# An antibody Fv against a DUF2442 domain-containing protein

The starting design is an antibody Fv that sits across loops and neighboring strands of a DUF2442 domain-containing protein from Cyanophyceae.

Target: MDSYDVGSIMTNSIPIDPDIQQQIDNARHQEEVLEKREPRAKRAWFNPVDNTIEIELKTGVRASFPIHLLQGLQGATSEQLADVEISPSGYGLHWKSLDADLAVPALMSQIFGSRAWMAELERTGQLIKEEV

Starting design: VH: EVQLVESGGGLVQPGGSLRLSCAASGFTFSDYNMSWVRQAPGKGLEWVSVIYINGKTYYADSVKGRFTISRHNSKNTLYLQMNSLRAEDTAVYYCARIDYAMDVWGQGTTVTVSS VL: DIVMTQSPSFLSASVGDRVTITCRASQGIKNVLAWYQQKPGKAPKLLIYAANTLQSGVPSRFSGSGSGTEFTLTISSLQPEDFATYYCQQDFSTDSLTFGQGTKLEIK

In silico complex, binder last:
Amino acid sequence: MDSYDVGSIMTNSIPIDPDIQQQIDNARHQEEVLEKREPRAKRAWFNPVDNTIEIELKTGVRASFPIHLLQGLQGATSEQLADVEISPSGYGLHWKSLDADLAVPALMSQIFGSRAWMAELERTGQLIKEEV
Amino acid sequence: EVQLVESGGGLVQPGGSLRLSCAASGFTFSDYNMSWVRQAPGKGLEWVSVIYINGKTYYADSVKGRFTISRHNSKNTLYLQMNSLRAEDTAVYYCARIDYAMDVWGQGTTVTVSS
Amino acid sequence: DIVMTQSPSFLSASVGDRVTITCRASQGIKNVLAWYQQKPGKAPKLLIYAANTLQSGVPSRFSGSGSGTEFTLTISSLQPEDFATYYCQQDFSTDSLTFGQGTKLEIK
């Protein structure tokens, strides 16, 4: 939302109050810091009880992803799923025995594979969640 | 102050062994993947090894089977055990912390393998 | 292993010049690329991570761009302290953290 775009037009004509300018600068800095904090995994593992891939982010936030949504993991054994590795900076999850790779930023945006994979999930109704 | 300080370098004959240490301070050591990177005189940076927070390790082909990376989290220390040293292992050895990239480096310790 | 190739290997430039160094990966690495600066006798220093994100404390004249297989490091107005060797590096793969061969930037 661009309320300050209206303010930007006005600032070309009227000097900005120093206090308002400081607030703008602080908000701009915070936005830049947040953009540099894309999600990266610290740990990842397979949960056989829930049949999910678990991720702990560098922030400590945890997320769980059902195996059936994740491209490349269908039909895998528990041993294969448990053999998940993360890349050194936490960008990717990799299953070498399955030749499967998933990006943590994509997973956190609910993108579980290629465009074709996501279209197939949509077509078969696998992205529909029951509301409570 | 986030710091990494390498030690244990020196002069060693071919076929010998040497153990490098990297002392970490100013951060929670057990939360970070760690790496060794080396640089031969006049040459570029060469990745040597990585150890993950879960203990998994990987090595460059040039050192696999001869070098072992390890960590002792309660001592905040990273190690590189180097066996069967060769002249081509002569280099400055750096330890590095991996966050979004290798964001903290030690000053390096020099290993010279010469007869 | 993912091979990282820098271009040029050697660059001569004057203070105030705009310089561009390129890095090519032998396969796609998304944005998982870092740039380092190294001066003689010193440890490398991280400049840019995630292809285009400036490390804290690095001057804004440094910038990075690219994704996939092609990446660039740009210095918008070269300063005397920028003469150094620059390395790109990927850690997209779990088992290999490869560096480019380096680009030495010298005063013309």

None of these binders has been made or assayed; all structures and binding effects are predictions. Numbering is sequential along each chain. Binder residues are marked heavy or light, and unmarked residues belong to the target.

Pro88 lies at the center of the site, surrounded by heavy Asn33, heavy Tyr52, heavy Ile98, light Asp91 and light Leu97. The light chain also covers Tyr91, Glu85 and His94, while heavy Asp31 and heavy Asp99 form salt bridges with Lys42 and Lys58, respectively.

## The light-chain loops and heavy CDR2

Design 1, light Thr53Lys/Thr94Pro, ranks higher than the start and becomes the running best. Light position 53 has no steady target contact before or after. The proline keeps the threonine's packing against Glu85 and His94 but gives up its hydrogen bond to Glu85. Nearby, heavy Ile98 gains contact with Ser89, and light Asp95 loses its salt bridge to Lys96. Proline may help by stiffening the loop, though neither swap is tested alone.

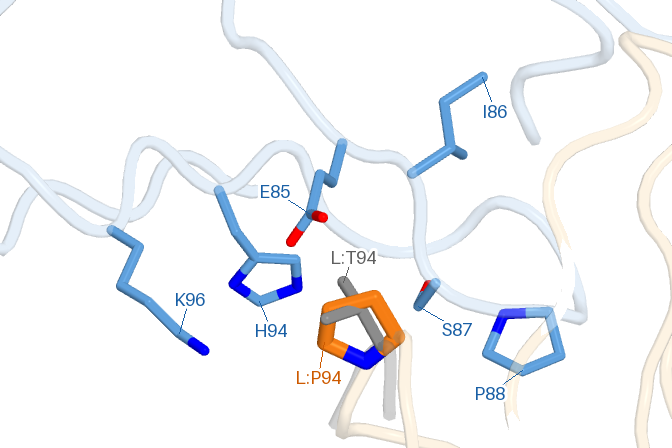
Light Thr94Pro beside Glu85 and His94, with the old side chain gray, the new one orange and target residues blue. Each close-up shows one of several predicted models, with close polar atoms joined by dashes; some don't hold up in repeat predictions, and the text doesn't count them.

Design 2 adds heavy Tyr52Trp and light Phe92Tyr, and predicted binding is greatly reduced. The tryptophan still lies against Ile86, Ser87 and Pro88 but lacks the tyrosine's hydrogen bond to the Ile86 backbone. Light Tyr92 keeps the old contacts and adds packing against His94, so the heavy swap is the likelier cause.

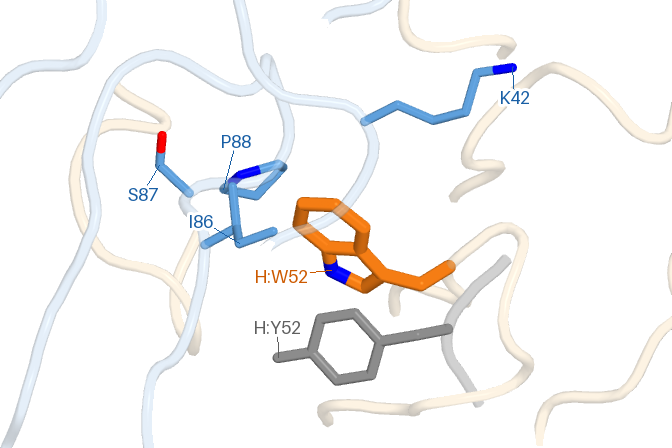
Heavy Tyr52Trp with Ile86, Ser87 and Pro88.

Design 3, light Lys30Tyr/Phe92Tyr, is favored by the calculation and replaces design 1 as the running best. Both new rings rest against Tyr91, as their predecessors did. Light Tyr92 adds His94 packing and a backbone hydrogen bond to Ser87, while light Asp91 loses its bond to the Ser89 backbone. An aromatic face at light position 30 plausibly suits Tyr91 better than a flexible lysine.

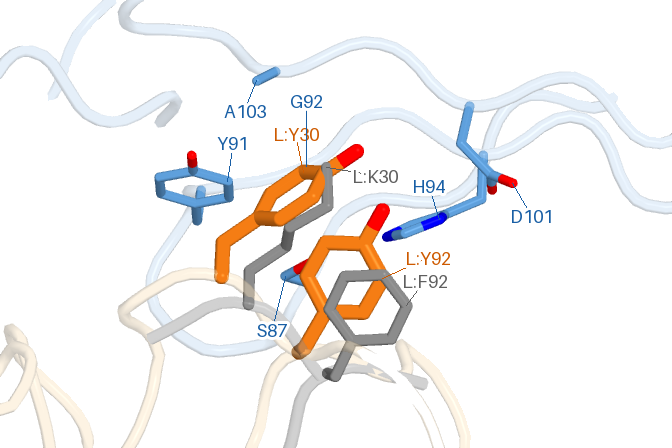
Light Lys30Tyr/Phe92Tyr with Ser87, Tyr91 and His94.

## Around Glu85, Pro88 and Lys58

With heavy Asp99Asn and light Pro94Tyr, design 4 ranks lower than design 3. The neutral amide forfeits salt bridges to Lys36 and Lys58, suggesting that this basic patch prefers an acid. Light Tyr94 packs where the proline did, but light Tyr92 loses its backbone bond to His94.

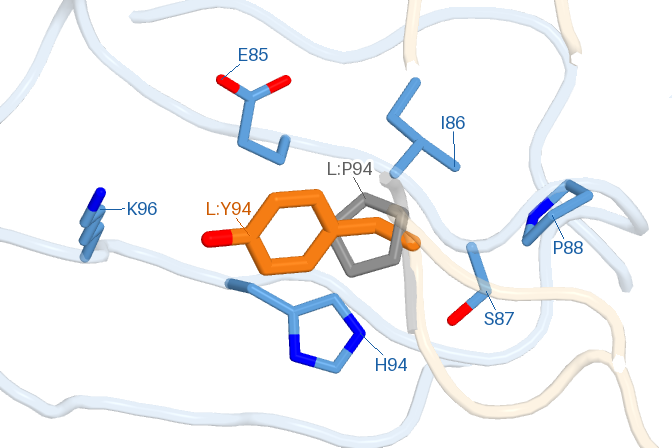
Light Pro94Tyr near Glu85 and His94.

Design 5 combines heavy Tyr52Asp/Tyr58Gln with light Pro94Ala and ranks far lower. The aspartate loses the tyrosine's hold on Ile86 through Pro88, the glutamine only grazes Glu85 instead of hydrogen bonding to it, and the alanine retains just His94. These smaller side chains probably leave too much of the surface uncovered.

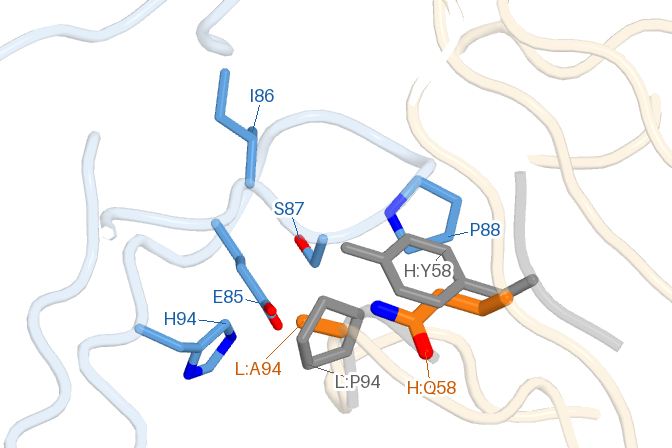
Light Pro94Ala and heavy Tyr58Gln around Glu85, Pro88 and His94.

Heavy Asn33Ile/Asp99Ile reduces predicted binding in design 6. Heavy Ile33 touches Pro88 without the former hydrogen bond to its backbone. Heavy Ile99 meets Lys58 through packing and a backbone bond, but both salt bridges are gone. Nonpolar side chains appear to be poor substitutes at these polar contacts.

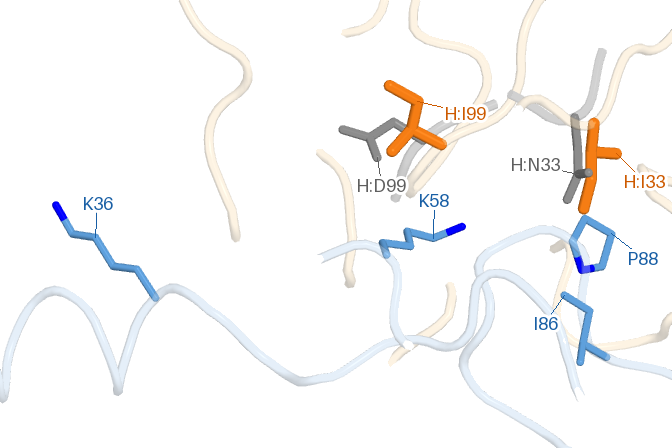
Heavy Asn33Ile/Asp99Ile with Lys36, Lys58 and Pro88.

## The Lys36–Arg40 stretch and the Tyr91 face

Design 7, heavy Tyr100Phe with light Pro94Ile, is strongly disfavored. The phenylalanine still packs against Lys36 and Arg40, but without a hydroxyl it loses the bonds to the Lys36 and Glu38 backbones. Light Ile94 adds contact with Ser87, while heavy Tyr52 and light Tyr92 each lose a hydrogen bond. Either swap could contribute.

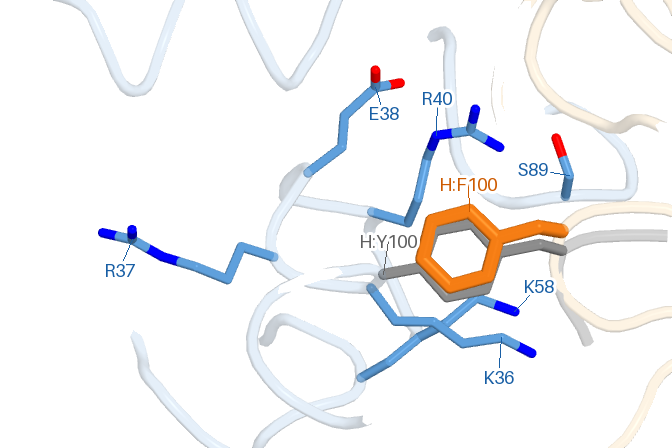
Heavy Tyr100Phe beside Lys36, Glu38 and Arg40.

In design 8, heavy Tyr52Gly and light Tyr30Lys sharply reduce predicted binding. Glycine has no side chain to replace the ring's packing and hydrogen bond along Ile86 through Pro88. Light Lys30 still reaches Tyr91, but light Tyr92 lets go of Ser87 and His94, so both chains lose contacts.

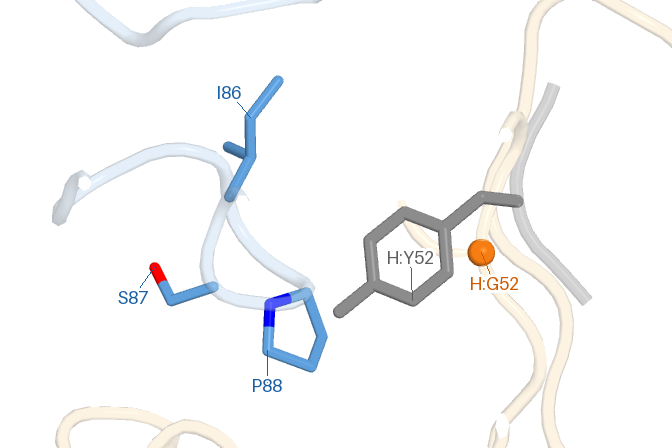
Heavy Tyr52Gly facing Ile86, Ser87 and Pro88.

Design 9 carries heavy Tyr100Asp and light Ala50His/Tyr92Leu, and ranks much lower. The aspartate gains a salt bridge to Lys58 and the histidine a hydrogen bond to Arg40. These apparently cannot repay the loss of heavy Tyr100's packing and bonds, along with the Ser87 and His94 contacts that light Leu92 lacks.

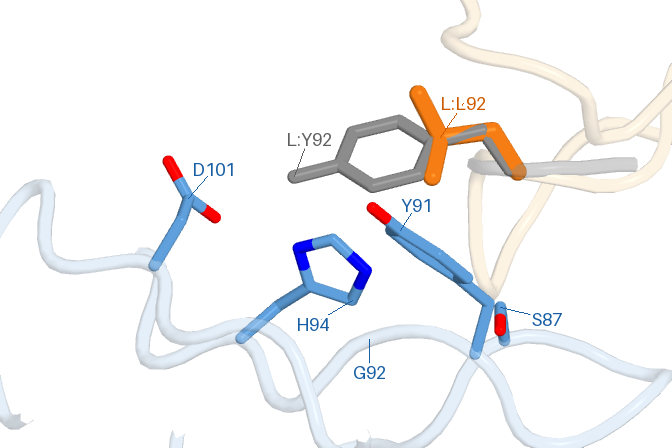
Light Tyr92Leu with Ser87, Tyr91 and His94.

Light Tyr30Lys/Pro94Ile, design 10, is disfavored by the calculation. Both positions keep their packing partners, and the isoleucine adds Ser87. Light Tyr92 again detaches from Ser87 and His94, suggesting that its placement depends on the residues around it.

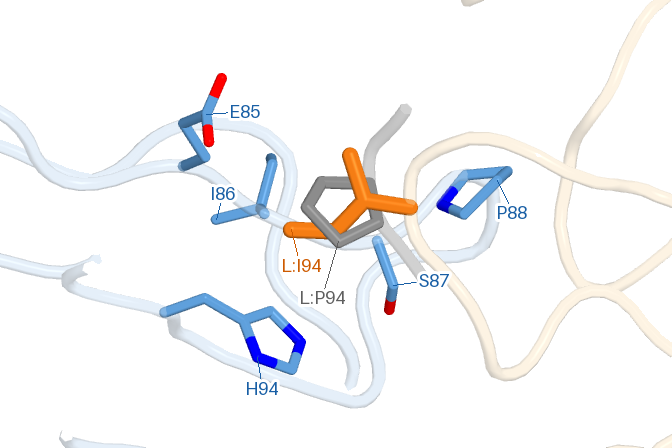
Light Pro94Ile near Glu85, Ser87 and His94.

Design 11, heavy Tyr100Phe with light Leu54Gln/Pro94Asn, ranks far lower. Light Asn94 hydrogen bonds to Glu85, and light position 54 loses only a marginal contact with Glu35. As in design 7, the phenylalanine cannot bond to the Lys36 and Glu38 backbones, which strengthens the case for the hydroxyl without isolating it.

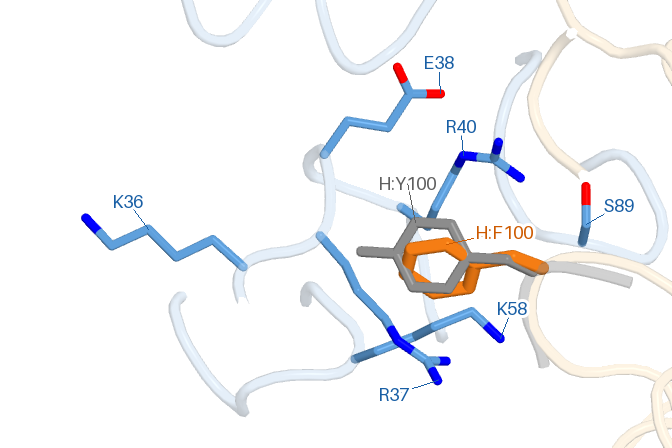
Heavy Tyr100Phe with Glu38, Arg40 and Lys58.

For design 12, light Tyr30Leu/Ser56Ala, predicted binding is greatly reduced. The leucine still touches Tyr91, and light position 56 makes no lasting contact in either form. Light Tyr92 loses its bond to Ser87 as light Asp91 regains one to Ser89. Losing the aromatic ring may matter, but the contacts do not explain so large a drop.

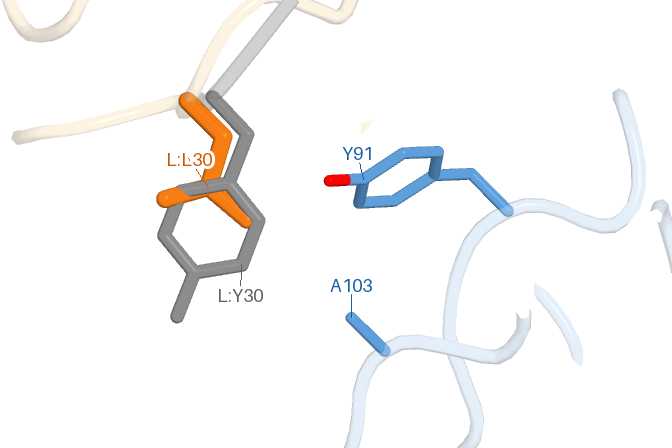
Light Tyr30Leu beside Tyr91 and Ala103.

## Glu85 and the two CDR3 loops

Design 13 joins heavy Tyr58His to light Tyr30Trp/Pro94Phe and is strongly disfavored. The histidine keeps the Glu85 hydrogen bond, the tryptophan stays against Tyr91, and the phenylalanine touches more of the target than proline did. Yet light Tyr92 loses Ser87 and His94, perhaps because the added bulk displaces its loop.

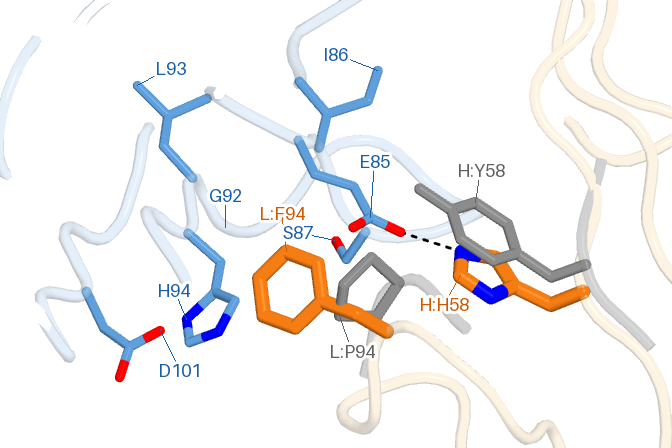
Light Pro94Phe and heavy Tyr58His with Glu85, Ser87 and His94.

Heavy Tyr58Leu/Tyr100Ile places design 14 far lower in rank. The leucine cannot hydrogen bond to Glu85. The isoleucine lies against Arg37 and Arg40 and bonds to the latter through its backbone, but the bonds to Lys36 and Glu38 disappear. A new salt bridge from heavy Asp99 to Arg37 seems insufficient to offset the lost tyrosines.

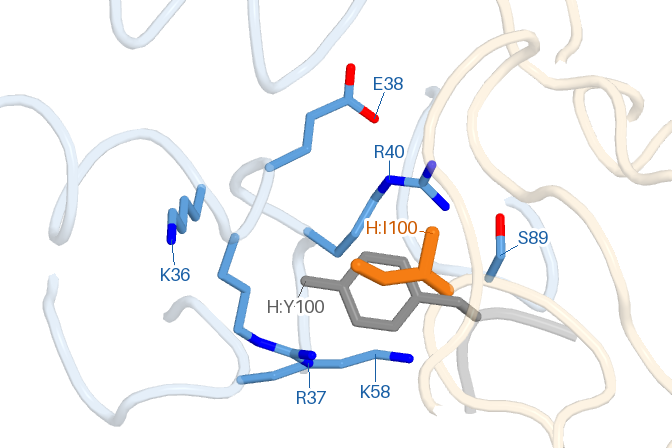
Heavy Tyr100Ile among Lys36, Arg37, Glu38 and Arg40.

Design 15, heavy Ile98Thr with light Tyr49Asp, ranks lower. The smaller threonine keeps Pro88 but loses Ser89, while the framework aspartate trades packing against Lys36 for a salt bridge to Arg37. Hydrogen bonds from heavy Tyr100 to Glu38 and from light Asp91 to Ser89 also vanish, which may outweigh the new charge pair.

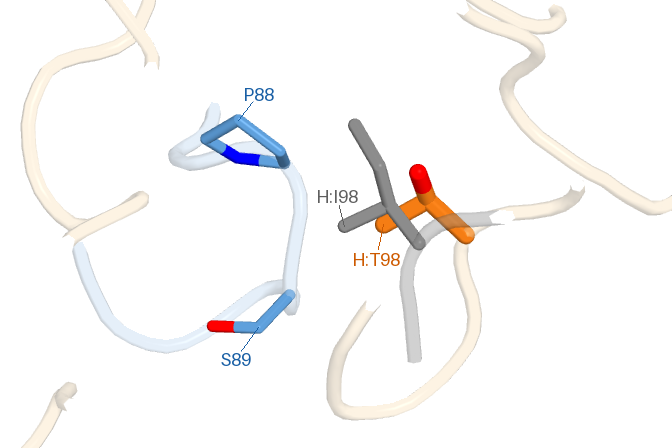
Heavy Ile98Thr next to Pro88 and Ser89.

Design 16, heavy Met102Leu with light Asp95Arg/Leu97Ile, improves predicted binding and becomes the running best. Light Asp95 pairs with Lys96 in the design 3 model; the arginine instead forms a salt bridge with Glu85 and packs against Lys96 despite their like charges. Light Ile97 preserves the Pro88 contact, and heavy position 102 has no steady contact either way. Heavy Tyr100 gains Arg37, and light Asp91 recovers its bond to the Ser89 backbone. The new salt bridge is a plausible contributor, but the three swaps cannot be separated.

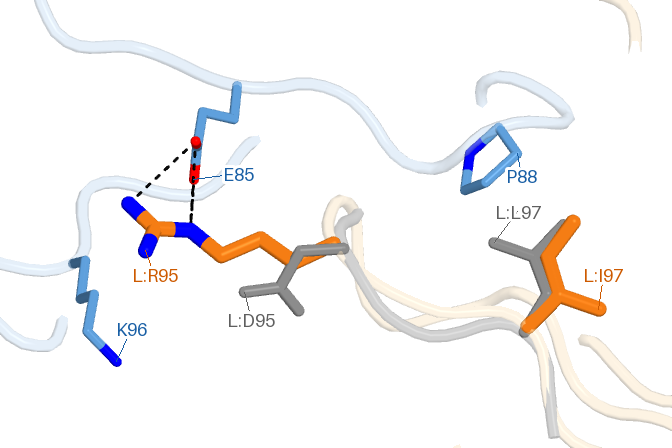
Light Asp95Arg/Leu97Ile with Glu85, Pro88 and Lys96.

Design 17 adds heavy Tyr100Arg and light Tyr92Ser, and ranks far lower than design 16. The arginine keeps the bond to the Glu38 backbone but packs only against Arg40, and heavy Asp99 loses its bridge to Lys58. Positive charge probably fits this basic patch poorly. The serine also gives up the Ser87 bond and the ring's packing against Tyr91 and His94.

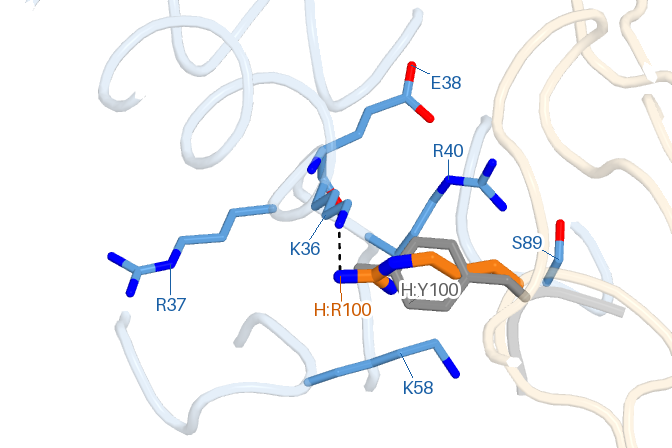
Heavy Tyr100Arg near Arg37, Glu38, Arg40 and Lys58.

## The whole interface

Design 16 is the best overall, ranking far higher than the start with a confidently predicted interface. It carries heavy Met102Leu and light Lys30Tyr/Thr53Lys/Phe92Tyr/Thr94Pro/Asp95Arg/Leu97Ile.

Final design: VH: EVQLVESGGGLVQPGGSLRLSCAASGFTFSDYNMSWVRQAPGKGLEWVSVIYINGKTYYADSVKGRFTISRHNSKNTLYLQMNSLRAEDTAVYYCARIDYALDVWGQGTTVTVSS VL: DIVMTQSPSFLSASVGDRVTITCRASQGIYNVLAWYQQKPGKAPKLLIYAANKLQSGVPSRFSGSGSGTEFTLTISSLQPEDFATYYCQQDYSPRSITFGQGTKLEIK

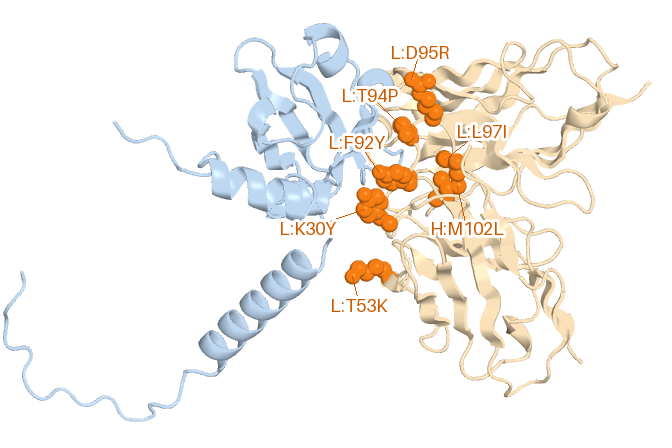
The final complex, with the target pale blue, the binder pale orange and side chains that differ from the start as orange spheres.

Because every design combines swaps, the preferences at single positions are inferred. At the center, the predictions favor enclosing Pro88 with heavy Tyr52, heavy Ile98 and an aliphatic residue at light position 97, supported by hydrogen bonds from heavy Asn33 and light Asp91. Tyrosine suits heavy positions 52 and 100, where it both packs and bonds to the target backbone, and an acid suits heavy position 99 beside Lys58. The calculation also favors light Tyr30 and light Tyr92 against Tyr91, a compact light Pro94 against His94, and heavy Tyr58 and light Arg95 as polar partners for Glu85.

The predictions argue against replacing these tyrosines, even with other aromatics, against neutralizing heavy Asp99, and against adding bulk at light position 94. New contacts tend to be disfavored when they cost the hydrogen bonds of heavy Tyr52, heavy Tyr100 or light Tyr92.